Mutational analysis of a nanobody designed against TatD

Target, Sec-independent protein translocase TatD from Alphaproteobacteria: MWVDSHVNLHGEQFAEDLDQVIDRARAAGVGRMITICCRLSDFDDVSSIAERHDDIWCTIGAHPHHAKDRPDITADELIEIAQHPKVVGIGETGLDFHYGYSPRDEQFRSLLAHVDAARRTDLPLILHTRDADDAMADLLEDEMGKGAFRPLLHCYTGGSVLARRASKLGAYFAASGIITFKKAEDVRAVFRDDVADDRVIVETDCPYLAPVPHRGRRCEPSFLPDVARGLAAVKGWTDQECADITTQNFFRLFDRVSRS

Starting nanobody (numbered sequentially, not by an antibody scheme): QLQLVESGGGLVQAGGSMRLSCAASGTGSYILSGWHRQAPGKQRELVARIVGDRTIYDDSVKGRFTISRDNTKNTVYLQMNSLKVEDTAVYYCAAGSKWDRYPDYDEYYWGQGTQVTVSS

Computed backbone of the complex, before any changes:
């Protein structure tokens, strides 16, 4: 069984064929999917998908691109929404200094609200990090000192330093289709050298980042085995070992997702 | 198929200005990302790129060249001012997958190129 820890199923990208996309994922052996909320205004769309499918769960959060749209977001608001029985994580949140869509101070304020919500709900915190390694490492260390939470660095493309600092805090790391990309030896090296075997999970991040051999296409969860084979090659695992290890890690982190 | 058509090149005197355009047509999930150039006997190199709301320029063109994009026309532009003889090259428009959000790992599609020749 494969598990896809990060899919983006709501919205127009899958509007015409969502049922077929999900059916292909199931046929490919993807037994669990977490569909990600990136804006609070999208939560009804996101959660309705998870409500319609026993094998799909969701999150609640505000992506750093949209931090400027909710400067007043609070942990209490996130916690209230997280009472939904299909919500299994807080996020997607984090820092994006690459695109610059929201001011950095708004991103920090939003991220801190999500950290507090994750701490108080004991749900995984799903983190986006781009061009912000030092800032993210500093923030996670400071916030962990205020009370424990369970960080997941999704679609990890950061360097060795953030990986090692976050690992000391018990963080999990998600490998995406990037691990298969010809030019991404830097990403492969970090997963090989700096990410422990019991802290790695897999994701598609669909519709983005289709793994080899599907580069350039709209990614979908049925491509997860291609991501996982890329990770397996990096770790020296068989496909079955990769499935067993990453699925066990997934259920340890996302402990609200049913195993049956 | 994605088709990229560059226009606006030609001969210009040093110190002059020129505007290049690149229009995308055809099917596919691609986004115009920027401009590269290839001088005789050299490798293709980045000139300017759009990443989200940011623009990135090679140091040799900063302050002289300006990239912009018109999403309603599916067109990217390169305004080149204060042209120098060393700006002489074939200029290529580049597109990447709209699904790939990591420029360092992108596979690019290229136009045929437009020649820019700057005379002394």
């Amino acid at each position: 069984m494969w598990v896809d820890s990060h899919v983006n199923l709501h919205g127009e990208q899958f509007a015409e064929d969502l049922d077929q996309v999900i059916d292909r994922a199931r046929a490919a052996g993807v037994g669990r999917m977490i569909t990600i909320c990136c804006r609070l205004s999208d939560f009804d769309d996101v959660s309705s998908i998870a409500e319609r499918h026993d094998d799909i769960w969701c999150t609640i959060g505000a992506h750093p691109h949209h931090a400027k749209d909710r400067p007043d977001i609070t942990a209490d608001e996130l916690i209230e929404i997280a009472q939904h029985p299909k919500v299994v994580g807080i996020g997607e949140t984090g820092l994006d200094f690459h695109y610059g869509y929201s001011p950095r101070d708004e991103q920090f304020r939003s991220l801190l609200a999500h950290v507090d919500a994750a701490r108080r709900t004991d749900l995984p915190l799903i983190l986006h990090t781009r061009d912000a390694d030092d800032a993210m490492a500093d923030l996670l260390e400071d916030e962990m000192g205020k009370g424990a939470f369970r960080p997941l660095l999704h679609c990890y493309t950061g360097g060795s330093v953030l990986a090692r600092r976050a690992s000391k805090l018990g963080a999990y790391f998600a490998a995406s289709g990037i691990i298969t990309f010809k030019k991404a030896e830097d990403v492969r090296a970090v997963f090989r050298d700096d990410v422990a075997d019991d802290r790695v999970i897999v994701e598609t991040d669909c519709p983005y980042l289709a793994p080899v051999p599907h580069r350039g296409r709209r990614c979908e969860p049925s491509f997860l085995p291609d991501v996982a084979r890329g990770l397996a090659a990096v770790k020296g695992w068989t496909d079955q070992e990769c499935a067993d290890i990453t699925t066990q890690n997934f259920f340890r982190l996302f402990d609200r997702v049913s195993r049956s | 198929q994605l088709q990229l058509v560059e226009s606006g090149g030609g001969l210009v005197q040093a110190g002059g200005s020129m505007r290049l355009s690149c229009a995308a047509s055809g099917t596919g999930s691609y986004i115009l990302s920027g401009w590269h150039r290839q001088a005789p006997g050299k490798q293709r190199e980045l000139v300017a790129r759009i990443v989200g709301d940011r623009t990135i320029y090679d140091d040799s063109v900063k302050g002289r060249f300006t990239i912009s994009r018109d999403n309603t026309k599916n067109t990217v532009y390169l305004q080149m001012n204060s042209l120098k003889v060393e700006d002489t090259a074939v200029y290529y428009c580049a597109a990447g997958s709209k699904w790939d959000r990591y420029p360092d790992y992108d596979e690019y599609y290229w136009g045929q190129g437009t020649q820019v020749t700057v005379s002394s």

All structures and binding effects were computed rather than measured.

1. W99K+R101L+E107Y, within the binder's CDR3, was predicted to strongly disfavor binding. In the parent sequence, W99 lay against target Q13, P207, Y208, R217 and R218, R101 contacted target Y99, R130 and Y208, and E107 grazed target R215. The candidate could not be placed reliably, so loss of the aromatic packing at position 99 was only one possible cause.

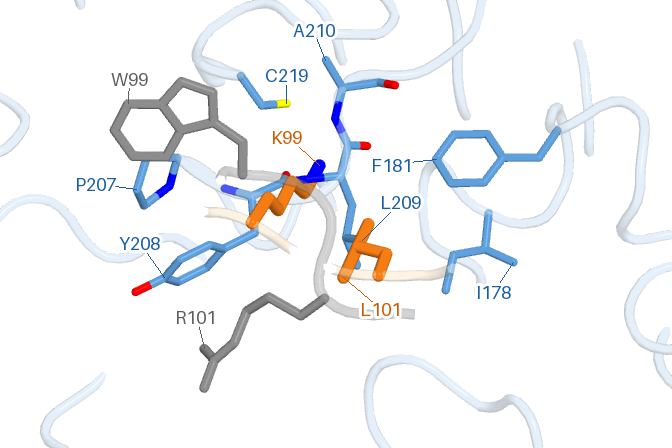
W99K+R101L laid onto the parent's pose near target P207, Y208 and L209, with old side chains gray, new ones orange and target residues blue. In every panel, a dashed line is a polar contact in that particular model; the text counts only contacts that most of the models share.

2. Relative to the parent sequence, G96K seemed to favor complex formation in the prediction, and it was carried forward. Neither residue at this CDR3 position made a lasting target contact, suggesting an indirect effect. Binder E107 gained a salt bridge with target R215, and binder Y30 and Y105 reached target G216 and T157, respectively. Binder V51 and D53 lost their packing against target H98, Y99 and Y101.

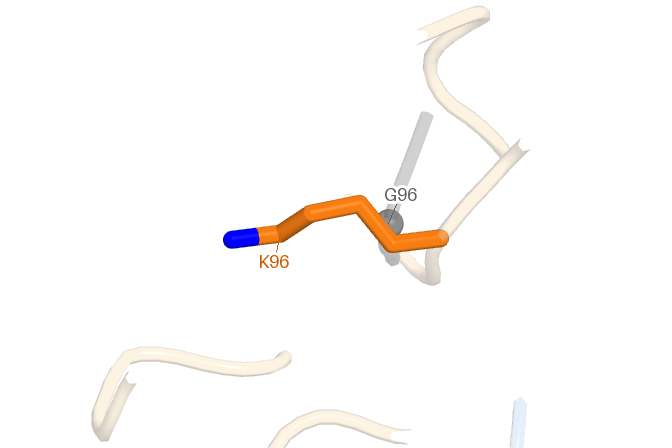
G96K, with no target residue close enough to be drawn.

3. According to the prediction, the R101F candidate bound worse than the parent sequence. Phenylalanine kept the backbone hydrogen bonds to target Y99 and R130 and still rested on target Y208, but lost arginine's hydrogen bond to that tyrosine. Binder Y105 also left target T157. A rigid, bulky ring may have suited this site poorly.

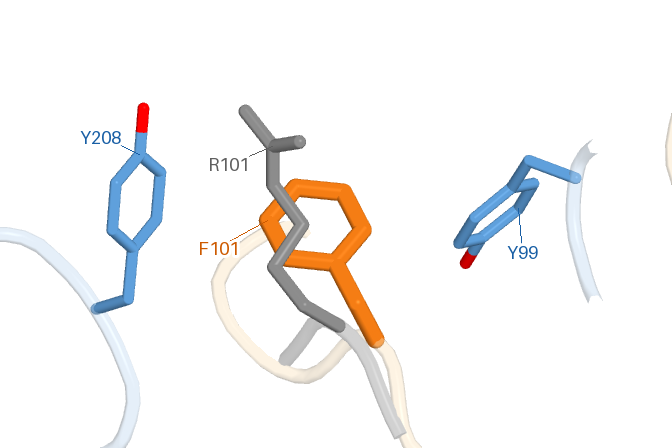
R101F beside target Y99 and Y208.

4. Per the model, S97V+W99V+Y102F probably lowered affinity sharply. In the parent sequence, S97 touched target G216, W99 lay among the target loops around Y208 and R217, and Y102 met target R130, C155, T157, I178 and L209. No dependable pose emerged. Valine may have been too small to replace tryptophan, but the mutations were not tested separately.

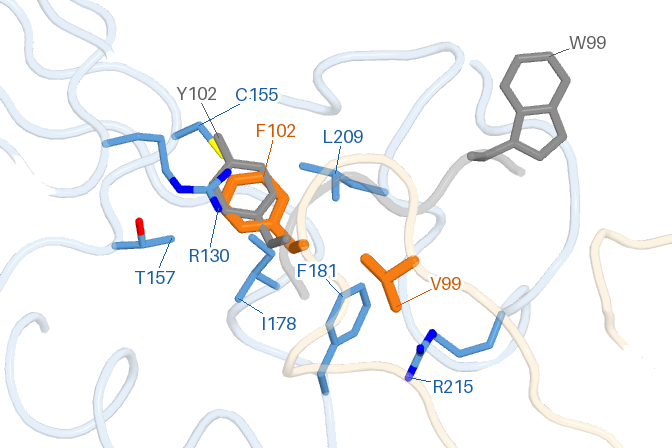
W99V+Y102F with target R130, I178, L209 and R215.

5. W99F+D100E+P103E produced tighter predicted binding than the parent sequence and was adopted. Binder F99 kept tryptophan's contacts, including the backbone hydrogen bond with target L209, except for that with target Q13. The longer E100 preserved the salt bridge to target R215 and, like binder S97, gained a hydrogen bond to the target G216 backbone. Where proline had simply rested on target H98, E103 hydrogen-bonded to target H98 and Y99 and formed a salt bridge with target R130. Together, these polar contacts plausibly outweighed the packing lost by binder Y30 and Y105.

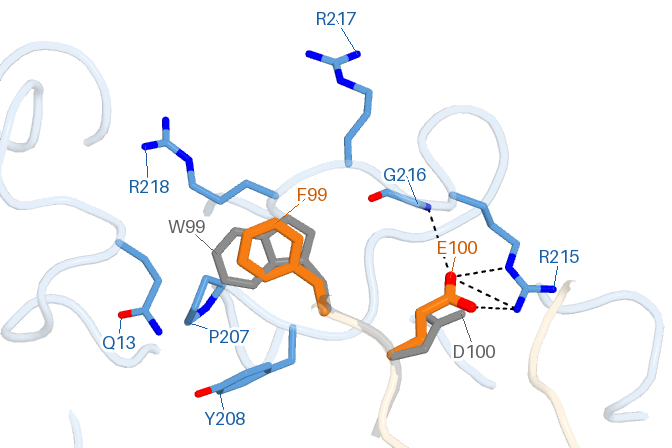
W99F+D100E with target P207, Y208 and R215 through R218.

6. E107D, within CDR3, had a neutral influence on predicted binding and was not kept. The shorter aspartate still touched target R215 but formed no salt bridge, suggesting that this ion pair added little.

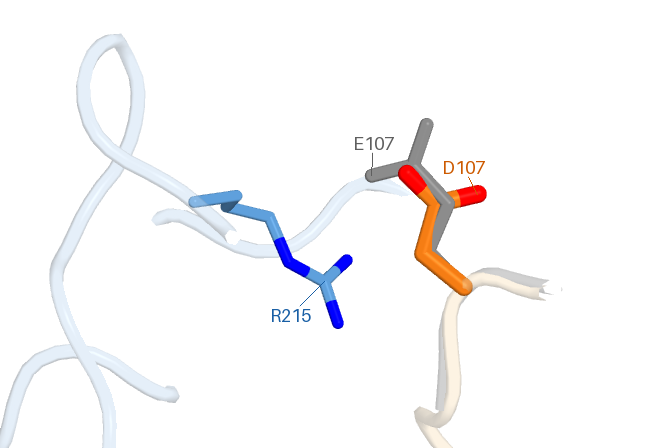
E107D beside target R215.

7. Relative to the parent sequence, D104E seemed to leave modelled complex formation unaffected and was set aside. Aspartate had only brushed target K183, whereas glutamate formed a salt bridge with target R130. Binder E100 lost its hydrogen bond to target G216, which may have offset any gain.

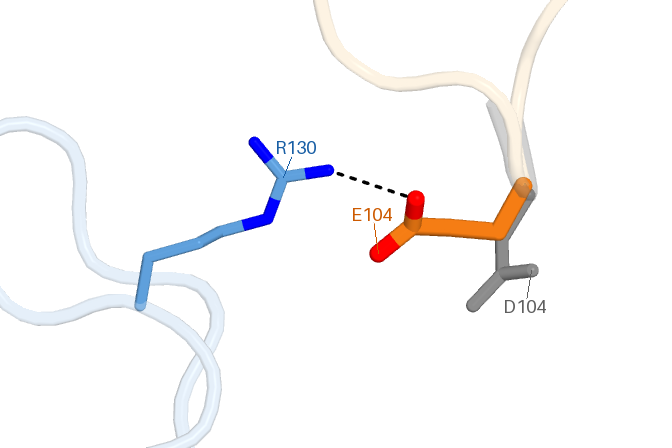
D104E beside target R130.

8. The Y30F+Y102K+Y105F candidate was predicted to bind worse than the parent sequence. Of tyrosine's broad contacts, binder K102 retained only target I178, and it brought a positive charge close to target R130. Binder F105 kept most of its packing but, lacking a hydroxyl, lost the hydrogen bond to target D186. In CDR1, F30 lost a marginal contact with target G216. Repulsion and lost packing at position 102 offered a likely explanation, though that mutation was not isolated.

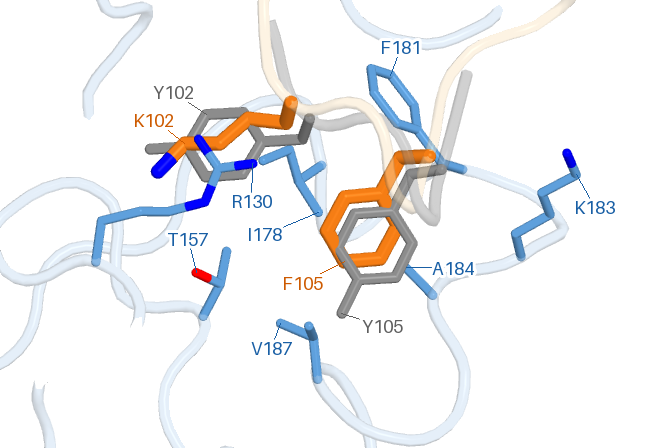
Y102K+Y105F with target R130, I178, F181 and V187.

9. Per the model, Y30N+F99Y+Y105M probably did not alter affinity, and the parent sequence stayed. Binder Y99 reproduced phenylalanine's contacts, while N30 made no persistent contact. Binder M105 held target I178, K183 and A184 but lost D186 and V187. Binder Y102 left target C155, and binder D106 lost its hydrogen bond to target K183. Hydrophobic packing at position 105 therefore appeared sufficient without the bond to target D186.

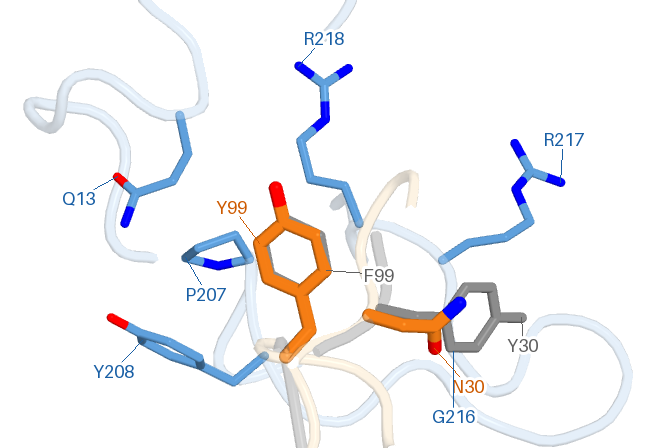
Y30N+F99Y with target P207, Y208, G216 and R217.

10. D106A+E107D gave computed binding equivalent to that of the parent sequence and was not retained. Binder residue 106 bonded to target K183 through its backbone, which alanine preserved, and D107 kept the salt bridge to target R215 this time. Binder D53, R54 and Y105 gained contacts, while binder E100 lost its bond to target G216.

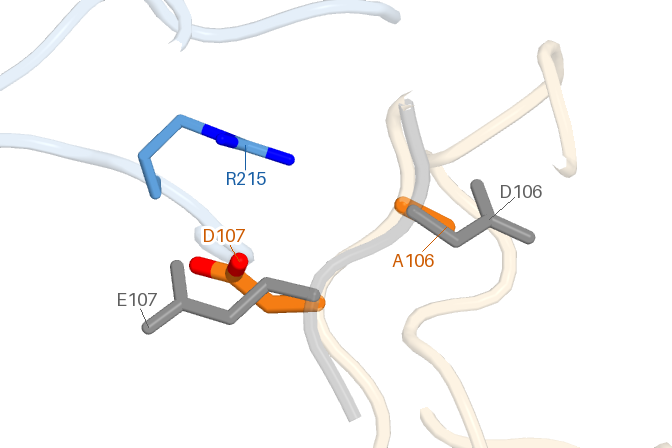
D106A+E107D beside target R215.

11. R101P+D106A, within CDR3, was predicted to favor binding and entered the parent sequence. Proline gave up arginine's hydrogen bond to target Y208 but kept the packing there and the backbone bond to target Y99. Binder A106 still bonded to target K183. Binder S29 and R54 gained hydrogen bonds to the backbones of target G216 and H98, respectively, while binder E103 lost one to target Y99. Proline may have stiffened the loop in a suitable shape. The neutral result of candidate 10, which included D106A, was consistent with this, although R101P was never tested alone.

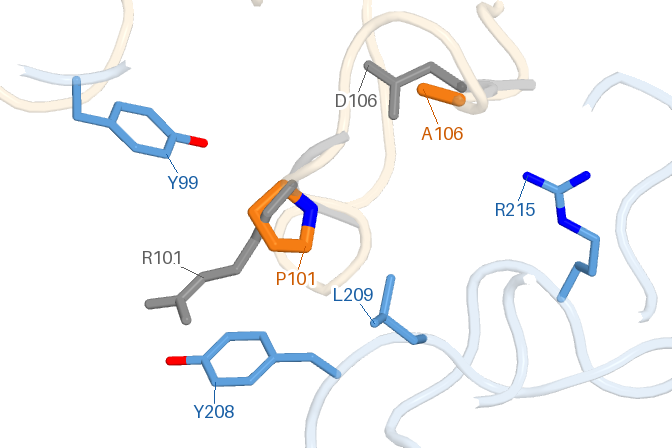
R101P+D106A with target Y99, Y208, L209 and R215.

12. Relative to the parent sequence, S33T seemed to leave predicted complex formation unchanged and was dropped. Neither side chain at this CDR1 position engaged the target consistently, and binder R54 lost contact with target Y99 at no evident cost.

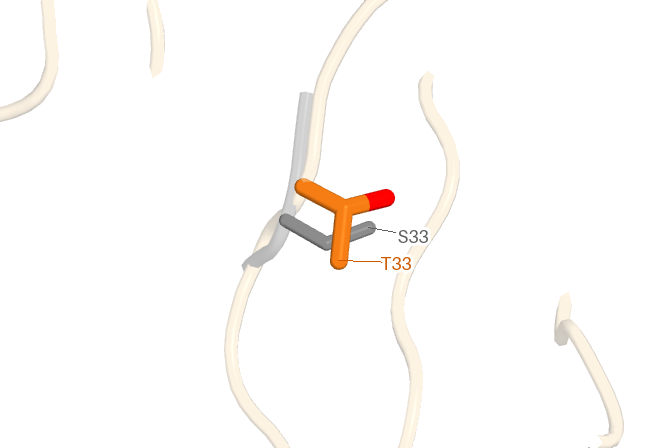
S33T, with no target residue near enough to be shown.

13. According to the prediction, the P101W candidate bound worse than the parent sequence. Tryptophan kept proline's contacts and added packing against target Y99 and a backbone hydrogen bond to target R130, so the contacts did not explain the decline. Together with R101F, the result suggested that aromatic bulk suited this part of the loop poorly.

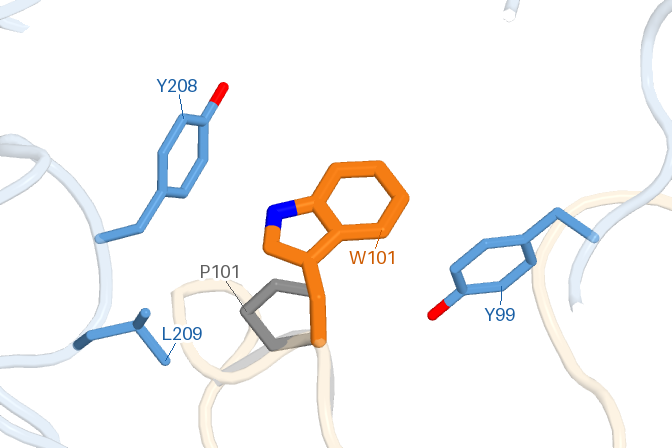
P101W with target Y99, Y208 and L209.

14. Per the model, Y102D+D104G probably lowered affinity. Binder D102 abandoned target R130, C155, T157, I178 and L209 for target Y99, and G104, like aspartate, only skimmed target K183. Binder S29 and P101 lost hydrogen bonds, although P101 gained some packing. Loss of the tyrosine ring, added flexibility from glycine, or both could have been responsible.

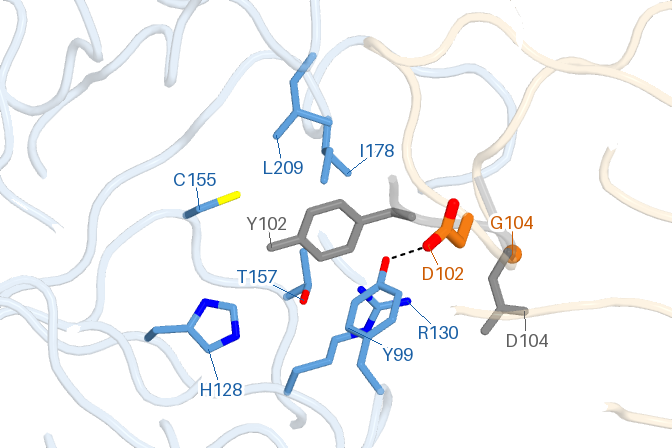
Y102D+D104G with target Y99, R130, C155, I178 and L209.

The best design was candidate 11, carrying G96K+W99F+D100E+R101P+P103E+D106A. It was predicted to bind far better than the starting nanobody, and its interface was modelled with moderate confidence.

Final sequence: QLQLVESGGGLVQAGGSMRLSCAASGTGSYILSGWHRQAPGKQRELVARIVGDRTIYDDSVKGRFTISRDNTKNTVYLQMNSLKVEDTAVYYCAAKSKFEPYEDYAEYYWGQGTQVTVSS

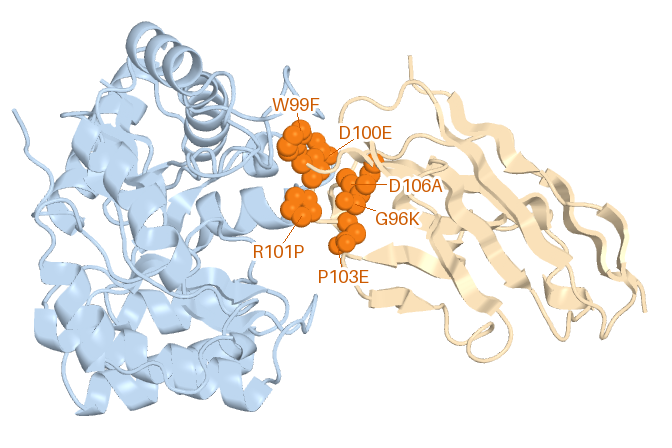
The final complex, with the target pale blue, the binder pale orange and side chains that differ from the start as orange spheres.

Overall, the predictions favored an interface carried by CDR3. Packing came from an aromatic ring at binder position 99 against target P207, Y208, R217 and R218, a tyrosine at 102 among target R130, I178 and L209, and a sizeable hydrophobic residue at 105 against target I178 and A184. Glutamates at binder positions 100 and 103, introduced together with F99, complemented target R215 and R130. Lysine at 96 was favored despite making no stable contact, as was proline at 101 alongside alanine at 106, while positions 104 and 107 accepted either acid. The predictions argued against aromatic residues at 101 and, on the evidence of combined mutations, against removing the ring at 99 or placing either charge at 102.